# Fitting a nanobody to the strand face of a pilin

A surface of short side chains poses a chemical problem, because it offers a binder little to grip. This site on a prepilin peptidase-dependent pilin from Enterobacterales consisted largely of strands rich in alanine, threonine, valine and glycine, with lysines and polar loops alongside. The binder, a 120-residue nanobody, had to cover the nonpolar patches while satisfying the polar groups around them. All structures and binding effects described here were computed, not measured.

Target sequence: AILSAIGIPAYQRYIQKAAMTDMLQTMAPYKLAVELCVLDEGAPTGCEAGSKGIPTSGTSRYVSGVKVAKGVITLTGTQTLQGLAVALTPKANADGLTRWSRLCSSENATLVEVCQIL

Starting nanobody: EVQLAESGGGLVEPGGSLRLSCAASGRISDLFEVGWGRQAPGKQRELVATITDDGNTSYVDSVKGRFTISRDNAKNTVYLQMNSLKPEDTAVYYCNALQPLYYGGLKRSWGQGTQVTVSS

Here is the predicted structure of the unmutated complex.
Amino acid sequence: AILSAIGIPAYQRYIQKAAMTDMLQTMAPYKLAVELCVLDEGAPTGCEAGSKGIPTSGTSRYVSGVKVAKGVITLTGTQTLQGLAVALTPKANADGLTRWSRLCSSENATLVEVCQIL
Amino acid sequence: EVQLAESGGGLVEPGGSLRLSCAASGRISDLFEVGWGRQAPGKQRELVATITDDGNTSYVDSVKGRFTISRDNAKNTVYLQMNSLKPEDTAVYYCNALQPLYYGGLKRSWGQGTQVTVSS
């Protein structure tokens, strides 16, 4: 056995959490823009990338793509997050405030766990 | 929903090249992400190369510099050019698509697979 293998799971978990933080930061301006769009339009159905102040695309060190359609924000991961896809769905609240539902999708269960915690 | 059909697998010597093709039932430009995964015997399937609808590519480290993903929207086909093949690349290779769902979700679909064997 190699001694470096004993520490690899903790190091990988740290890197995965750092990568998810990057994804959360990348999604923040899209969430704000969609929230403002929903307030202005009364519904998310017209909130598309490239309209109503919603950015058309985006990437980061760990995010390979961002898409917005009908208010739903979709991100795909790269590098440490390769194989992870995240969908954020805006939901109307009785108070009129937008709430977000998160769907984490990956064949790598560890990525799903990290995505769901954050 | 989306149907994916792979071709181009085979037996190749180490250092050789293969080009895999994937035909999709829908327009590939309408899919959020398309790509290739592989599953070696006794291992979990892993995505190795992806390309988004905006053209952004992503690769795992083990194939960077050797594999190139591309697409041809006119032929509705995704390609994986595999160069400098190694025995460790032996696996069933699957085409993959990430499809947005009507009500705000995602579905990842896989093809039937094509065998790639790298051996002397």
């Amino acid at each position: 056995a190699i001694l470096s293998a004993i520490g690899i799971p903790a190091y990988q978990r740290y890197i995965q959490k750092a990568a998810m933080t990057d994804m959360l930061q990348t999604m923040a301006p899209y969430k704000l823009a969609v929230e403002l769009c929903v307030l202005d339009e009364g519904a998310p159905t017209g909130c598309e990338a490239g309209s109503k102040g919603i950015p058309t695309s985006g990437t980061s060190r760990y995010v390979s793509g961002v898409k917005v359609a009908k208010g739903v924000i979709t991100l795909t991961g790269t590098q440490t997050l390769q194989g992870l896809a995240v969908a954020l769905t805006p939901k109307a609240n009785a108070d009129g405030l937008t709430r977000w539902s998160r769907l984490c999708s990956s064949e790598n269960a560890t990525l799903v766990e990290v995505c769901q915690i954050l | 929903e989306v149907q994916l059909a792979e071709s181009g697998g085979g037996l190749v010597e180490p250092g050789g090249s293969l080009r895999l093709s994937c035909a999709a039932s829908g327009r590939i430009s309408d899919l959020f992400e398309v790509g290739w995964g592989r599953q070696a015997p006794g291992k979990q399937r892993e995505l190795v190369a992806t390309i988004t609808d905006d053209g952004n590519t992503s690769y795992v480290d083990s194939v960077k510099g050797r594999f190139t993903i591309s697409r041809d929207n006119a032929k509705n086909t995704v390609y994986l050019q595999m160069n400098s093949l190694k025995p460790e690349d032996t696996a069933v290779y699957y085409c993959n698509a990430l499809q947005p769902l009507y009500y705000g979700g995602l579905k990842r679909s896989w093809g039937q697979g094509t065998q790639v064997t790298v051996s002397s």

Numbering runs sequentially along each chain, not by an antibody scheme. Each variant was made from, and compared with, the best design so far, called the reference.

## 1. F32W

F32W, in CDR1, was strongly disfavored by the calculation. The binder's F32 had lain across target V66, K67, T74 and T76, whereas the tryptophan variant could not be placed reliably on the target. The larger ring may not have fitted that space, though no dependable structure was available to show it.

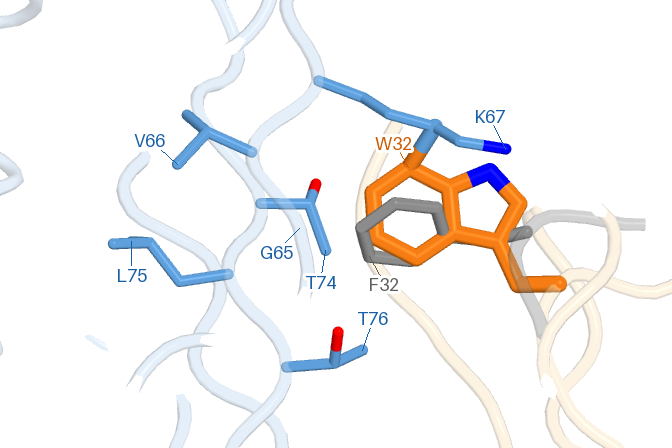
F32W beside target V66, K67, T74 and T76, with the old side chain gray, the new one orange and target residues blue. These views use one predicted model apiece and draw its polar contacts as dashes; a bond that most other predictions lack is treated as absent in the text.

## 2. D53Y

D53Y, in CDR2, left the ranking essentially unchanged and was not kept. The binder's aspartate had formed a salt bridge with target K67. Tyrosine instead rested against that lysine and hydrogen-bonded to the backbone of target V66, which plausibly made up for the lost charge pair.

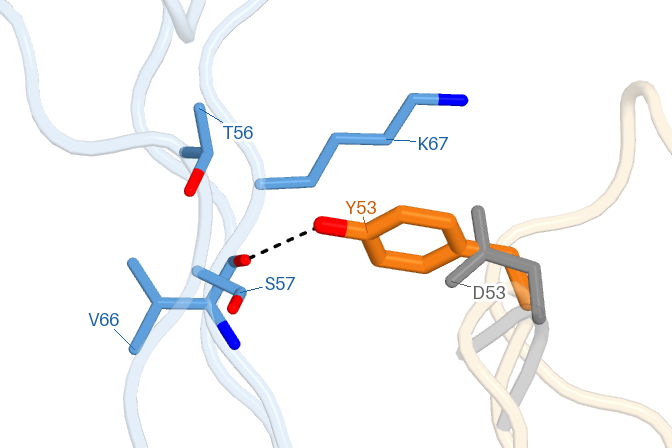
D53Y with target S57, V66 and K67.

## 3. S58T

The predicted effect of S58T, also in CDR2, was strongly negative. The binder's serine had hydrogen-bonded to target T78 and Q82, but with threonine no trustworthy binding arrangement emerged. Threonine retains the hydroxyl, so its extra methyl group may have crowded this loop or turned the hydroxyl away.

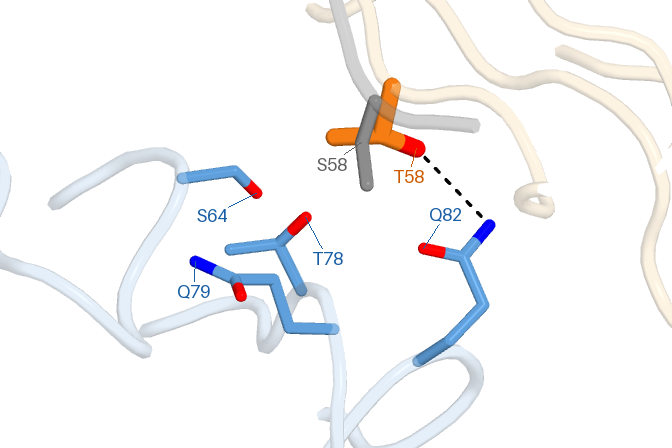
S58T with target T78, Q79 and Q82.

## 4. L106I

L106I, in CDR3, ranked higher and became the reference. The binder's leucine had covered target T74, A85 and A87. Isoleucine kept both alanines, left T74 and reached target V86 and L103. Since the two side chains match in size, the likely advantage was shape: branching nearer the backbone shifted the contact toward a more hydrophobic patch.

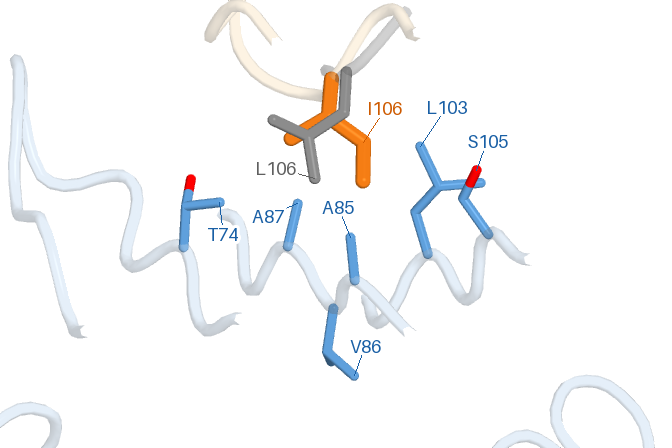
L106I with target T74, A85, V86, A87 and L103.

## 5. G105P

G105P, in CDR3, made no clear difference in the calculation and was set aside. Glycine and proline alike only grazed target L103, while the binder's S58 lost its hydrogen bond to target Q82. The loop apparently tolerated a rigid backbone here without profiting from it.

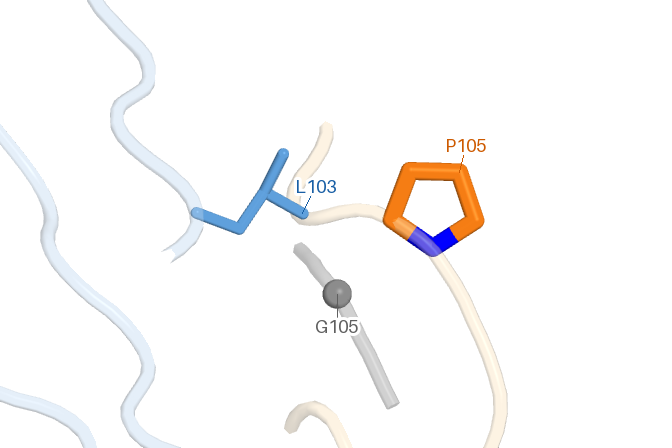
G105P near target L103, with the old binder superimposed on the new pose.

## 6. N56D

N56D, in CDR2, was expected to hurt severely. The binder's asparagine had hydrogen-bonded to the backbone of target S64, and the aspartate variant yielded no credible complex. An amide can donate a hydrogen bond, whereas a carboxylate only accepts. If the partner was a backbone carbonyl, the edit would have set two acceptors face to face.

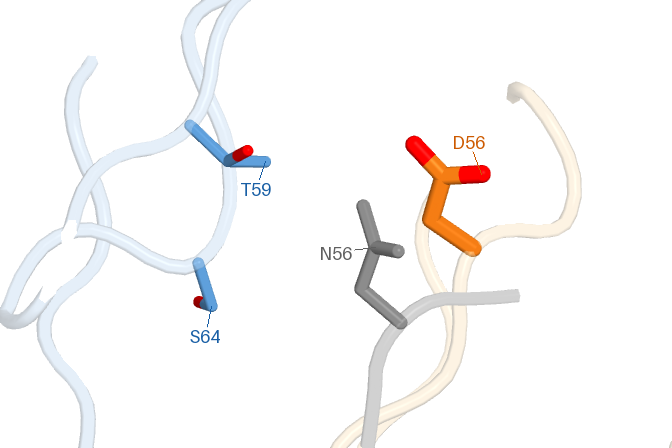
N56D with target T59 and S64.

## 7. P100I

The calculation favored P100I, in CDR3, and it joined L106I in the reference. The binder's proline had only brushed target K67, while isoleucine settled against both K67 and T74. A lysine's hydrocarbon stem and a threonine's methyl group offer nonpolar surface, and covering them probably outweighed the contacts lost between binder T52 and target S64 and between binder Y102 and target K70.

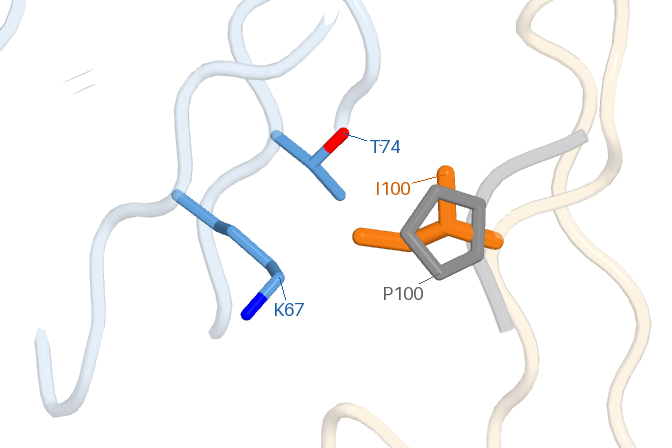
P100I with target K67 and T74.

## 8. G104S

G104S, in CDR3, had a positive predicted effect and was carried forward. The binder's glycine had by then been only in light contact with target V72, A87 and T89, and serine made no lasting contact at all. However, binder Y102 now lay against target A69, K70 and V72. The benefit therefore seemed indirect, perhaps because serine, being less flexible than glycine, steered the loop into a shape that seated the tyrosine.

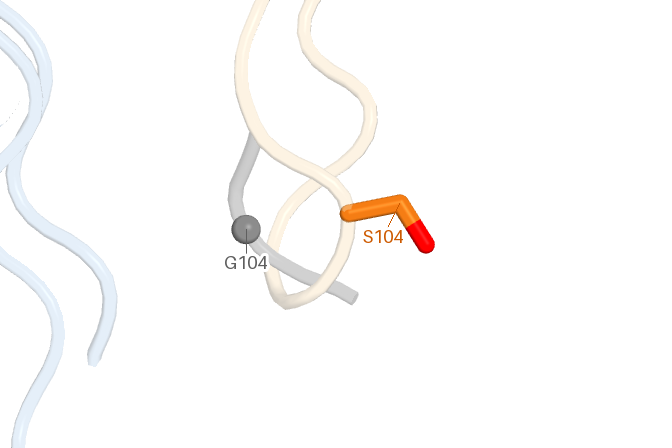
G104S, with the old binder superimposed on the new pose and no target residue near enough to draw.

## 9. E33V

E33V, at the edge of CDR1, ranked level with the reference and was not adopted. Glutamate and valine both leaned on target T76, suggesting that this contact needed no charge. Binder R108 gained hydrogen bonds to target S105 and the backbone of G83, but these brought no net predicted benefit.

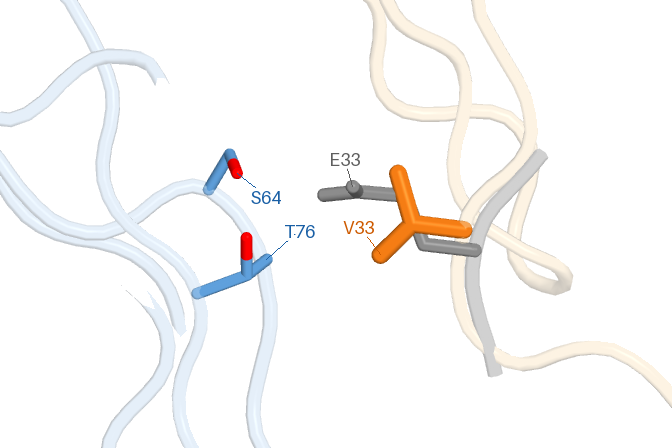
E33V with target S64 and T76.

## 10. D53V

D53V ranked lower than the reference. The salt bridge to target K67 disappeared, and valine formed nothing durable in its place. Binder T52 regained target S64, while binder V60 lost target Q82. Taken with the tyrosine variant, this suggested that the charge was dispensable only when another interaction replaced it.

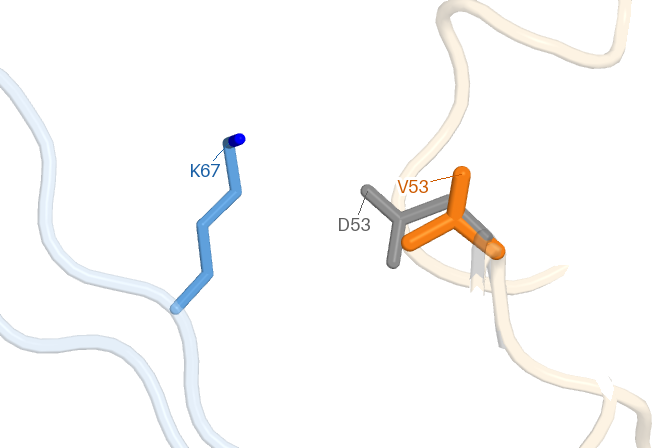
D53V with target K67.

## 11. F32I

F32I was expected to hurt. In the current reference, the binder's phenylalanine spanned target G65, V66, K67, T74, L75 and T76, of which isoleucine reached only the threonines. Other contacts shifted, including a new salt bridge from binder D54 to target K67. Hydrophobicity alone seemed insufficient without a flat ring to bridge the neighboring strands.

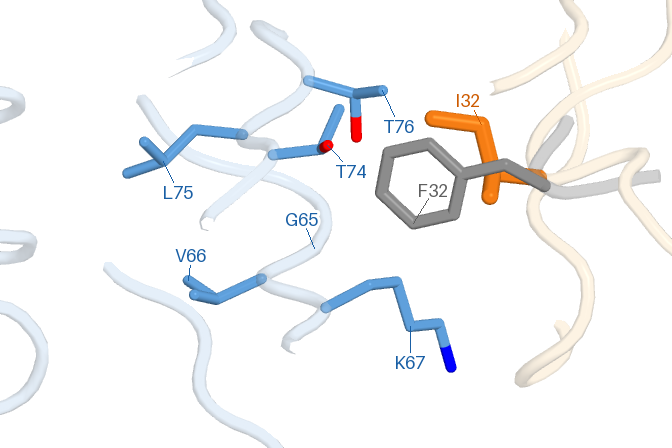
F32I with target G65, V66, K67, T74, L75 and T76.

## 12. Y102D

With Y102D, in CDR3, the ranking fell sharply. The binder's tyrosine had covered target A69, K70 and V72, while aspartate made only a salt bridge with K70. The adjacent binder Y103 also lost its hydrogen bond to the K70 backbone and its hold on target V72 and T89. An exposed charge pair, competing with water, was probably poor compensation for unseating the aromatic tip of the loop.

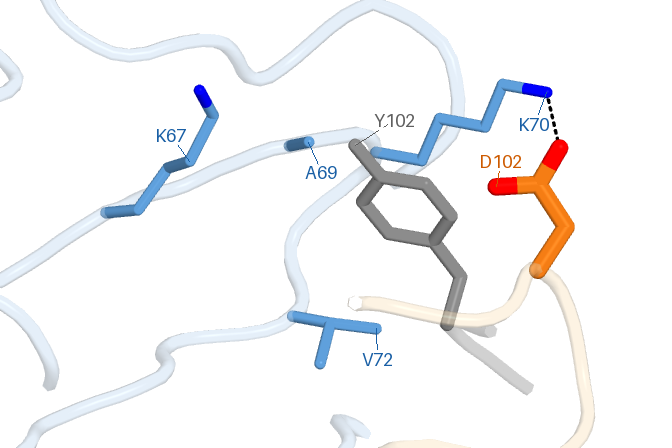
Y102D with target A69, K70 and V72.

## 13. G105E

The calculation heavily disfavored G105E. Glutamate lost even the glycine's faint contact with target L103. Along the loop, binder I100 left target K67, and binder Y102 and Y103 lost their respective side-chain and backbone interactions with target K70. Because proline had been tolerated, glycine itself was not required, and the length or charge of glutamate more likely disturbed the loop.

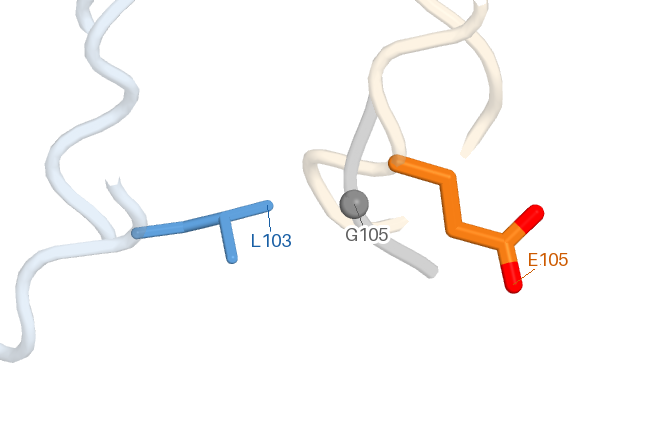
G105E near target L103.

## 14. L98V

L98V, near the start of CDR3, had a large negative predicted effect. The binder's leucine had rested on target A85, which the shorter valine scarcely reached. Binder F32, V60 and Y103 also lost contact with target V66, Q82 and P90, respectively. An alanine projects very little, so the binder probably had to supply the length, and a gap here may have loosened the wider interface.

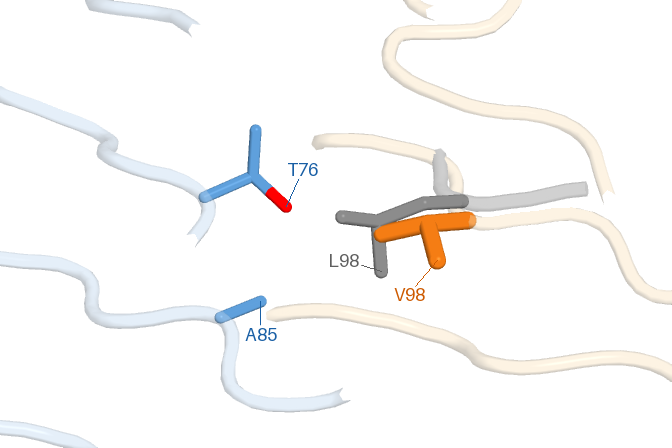
L98V with target T76 and A85.

## 15. R108G

R108G, in CDR3, ranked far lower. The binder's arginine had only skimmed target G83 and A85, and glycine made no persistent contact. Binder I106 exchanged target S105 for V86. These small changes did not explain so large a drop, although glycine may have made the base of the loop too flexible.

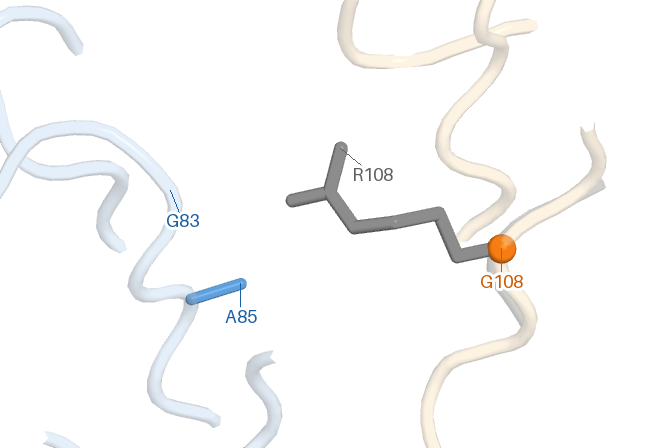
R108G with target G83 and A85.

## 16. F32S

F32S was expected to hurt greatly. Serine kept none of the ring's contacts with target G65 to K67 and T74 to T76. Binder S58 and V60 also let go of target Q82, and binder I100 left target K67, although binder D54 gained a salt bridge to that lysine. A small polar side chain presumably left bare the patch that isoleucine had partly covered.

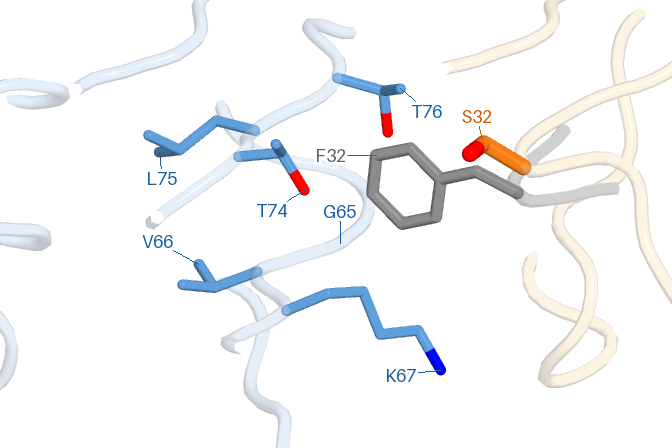
F32S with target G65, V66, K67, T74, L75 and T76.

## What the predictions favored

The best design was P100I/G104S/L106I, with every retained edit in CDR3. It ranked far above the starting nanobody, and its interface was predicted with confidence.

Final nanobody: EVQLAESGGGLVEPGGSLRLSCAASGRISDLFEVGWGRQAPGKQRELVATITDDGNTSYVDSVKGRFTISRDNAKNTVYLQMNSLKPEDTAVYYCNALQILYYSGIKRSWGQGTQVTVSS

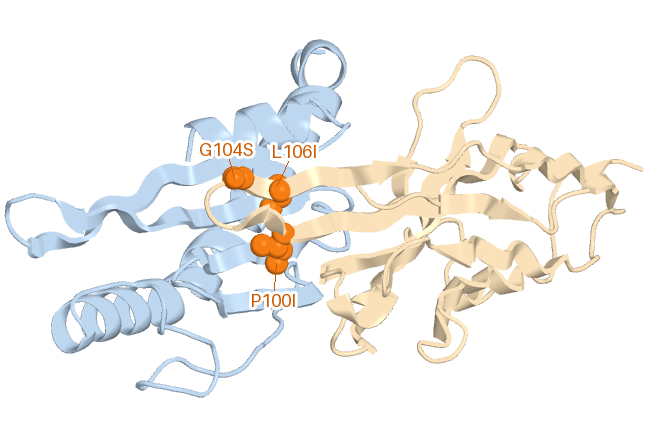
The final complex, with the target pale blue, the binder pale orange and the side chains changed from the start as orange spheres.

Across the strands, the predictions favored nonpolar side chains of closely matched shape. Binder position 32 did best with phenylalanine over target K67, T74 and T76, and position 98 with leucine reaching target A85. Isoleucine suited position 100, against target K67 and T74, and position 106, against target A85, L103 and S105. Binder Y102 and Y103 covered the region around target K70 and V72, apparently supported by serine at 104.

The favored polar contacts were equally specific: binder N56 with the backbone of target S64, and binder S58 with target T78 and Q82. Position 53 called for a group able to engage target K67, as aspartate and tyrosine did. Framework R45 and W110 held target E107 in both the starting and final designs, but were never varied.

The calculations argued against enlarging or shrinking binder F32, shortening L98, adding a methyl at S58, removing the R108 side chain, and placing acids at 56, 102 or 105. In these predictions, the pilin rewarded close coverage of its shallow surface together with intact hydrogen bonds at the margin.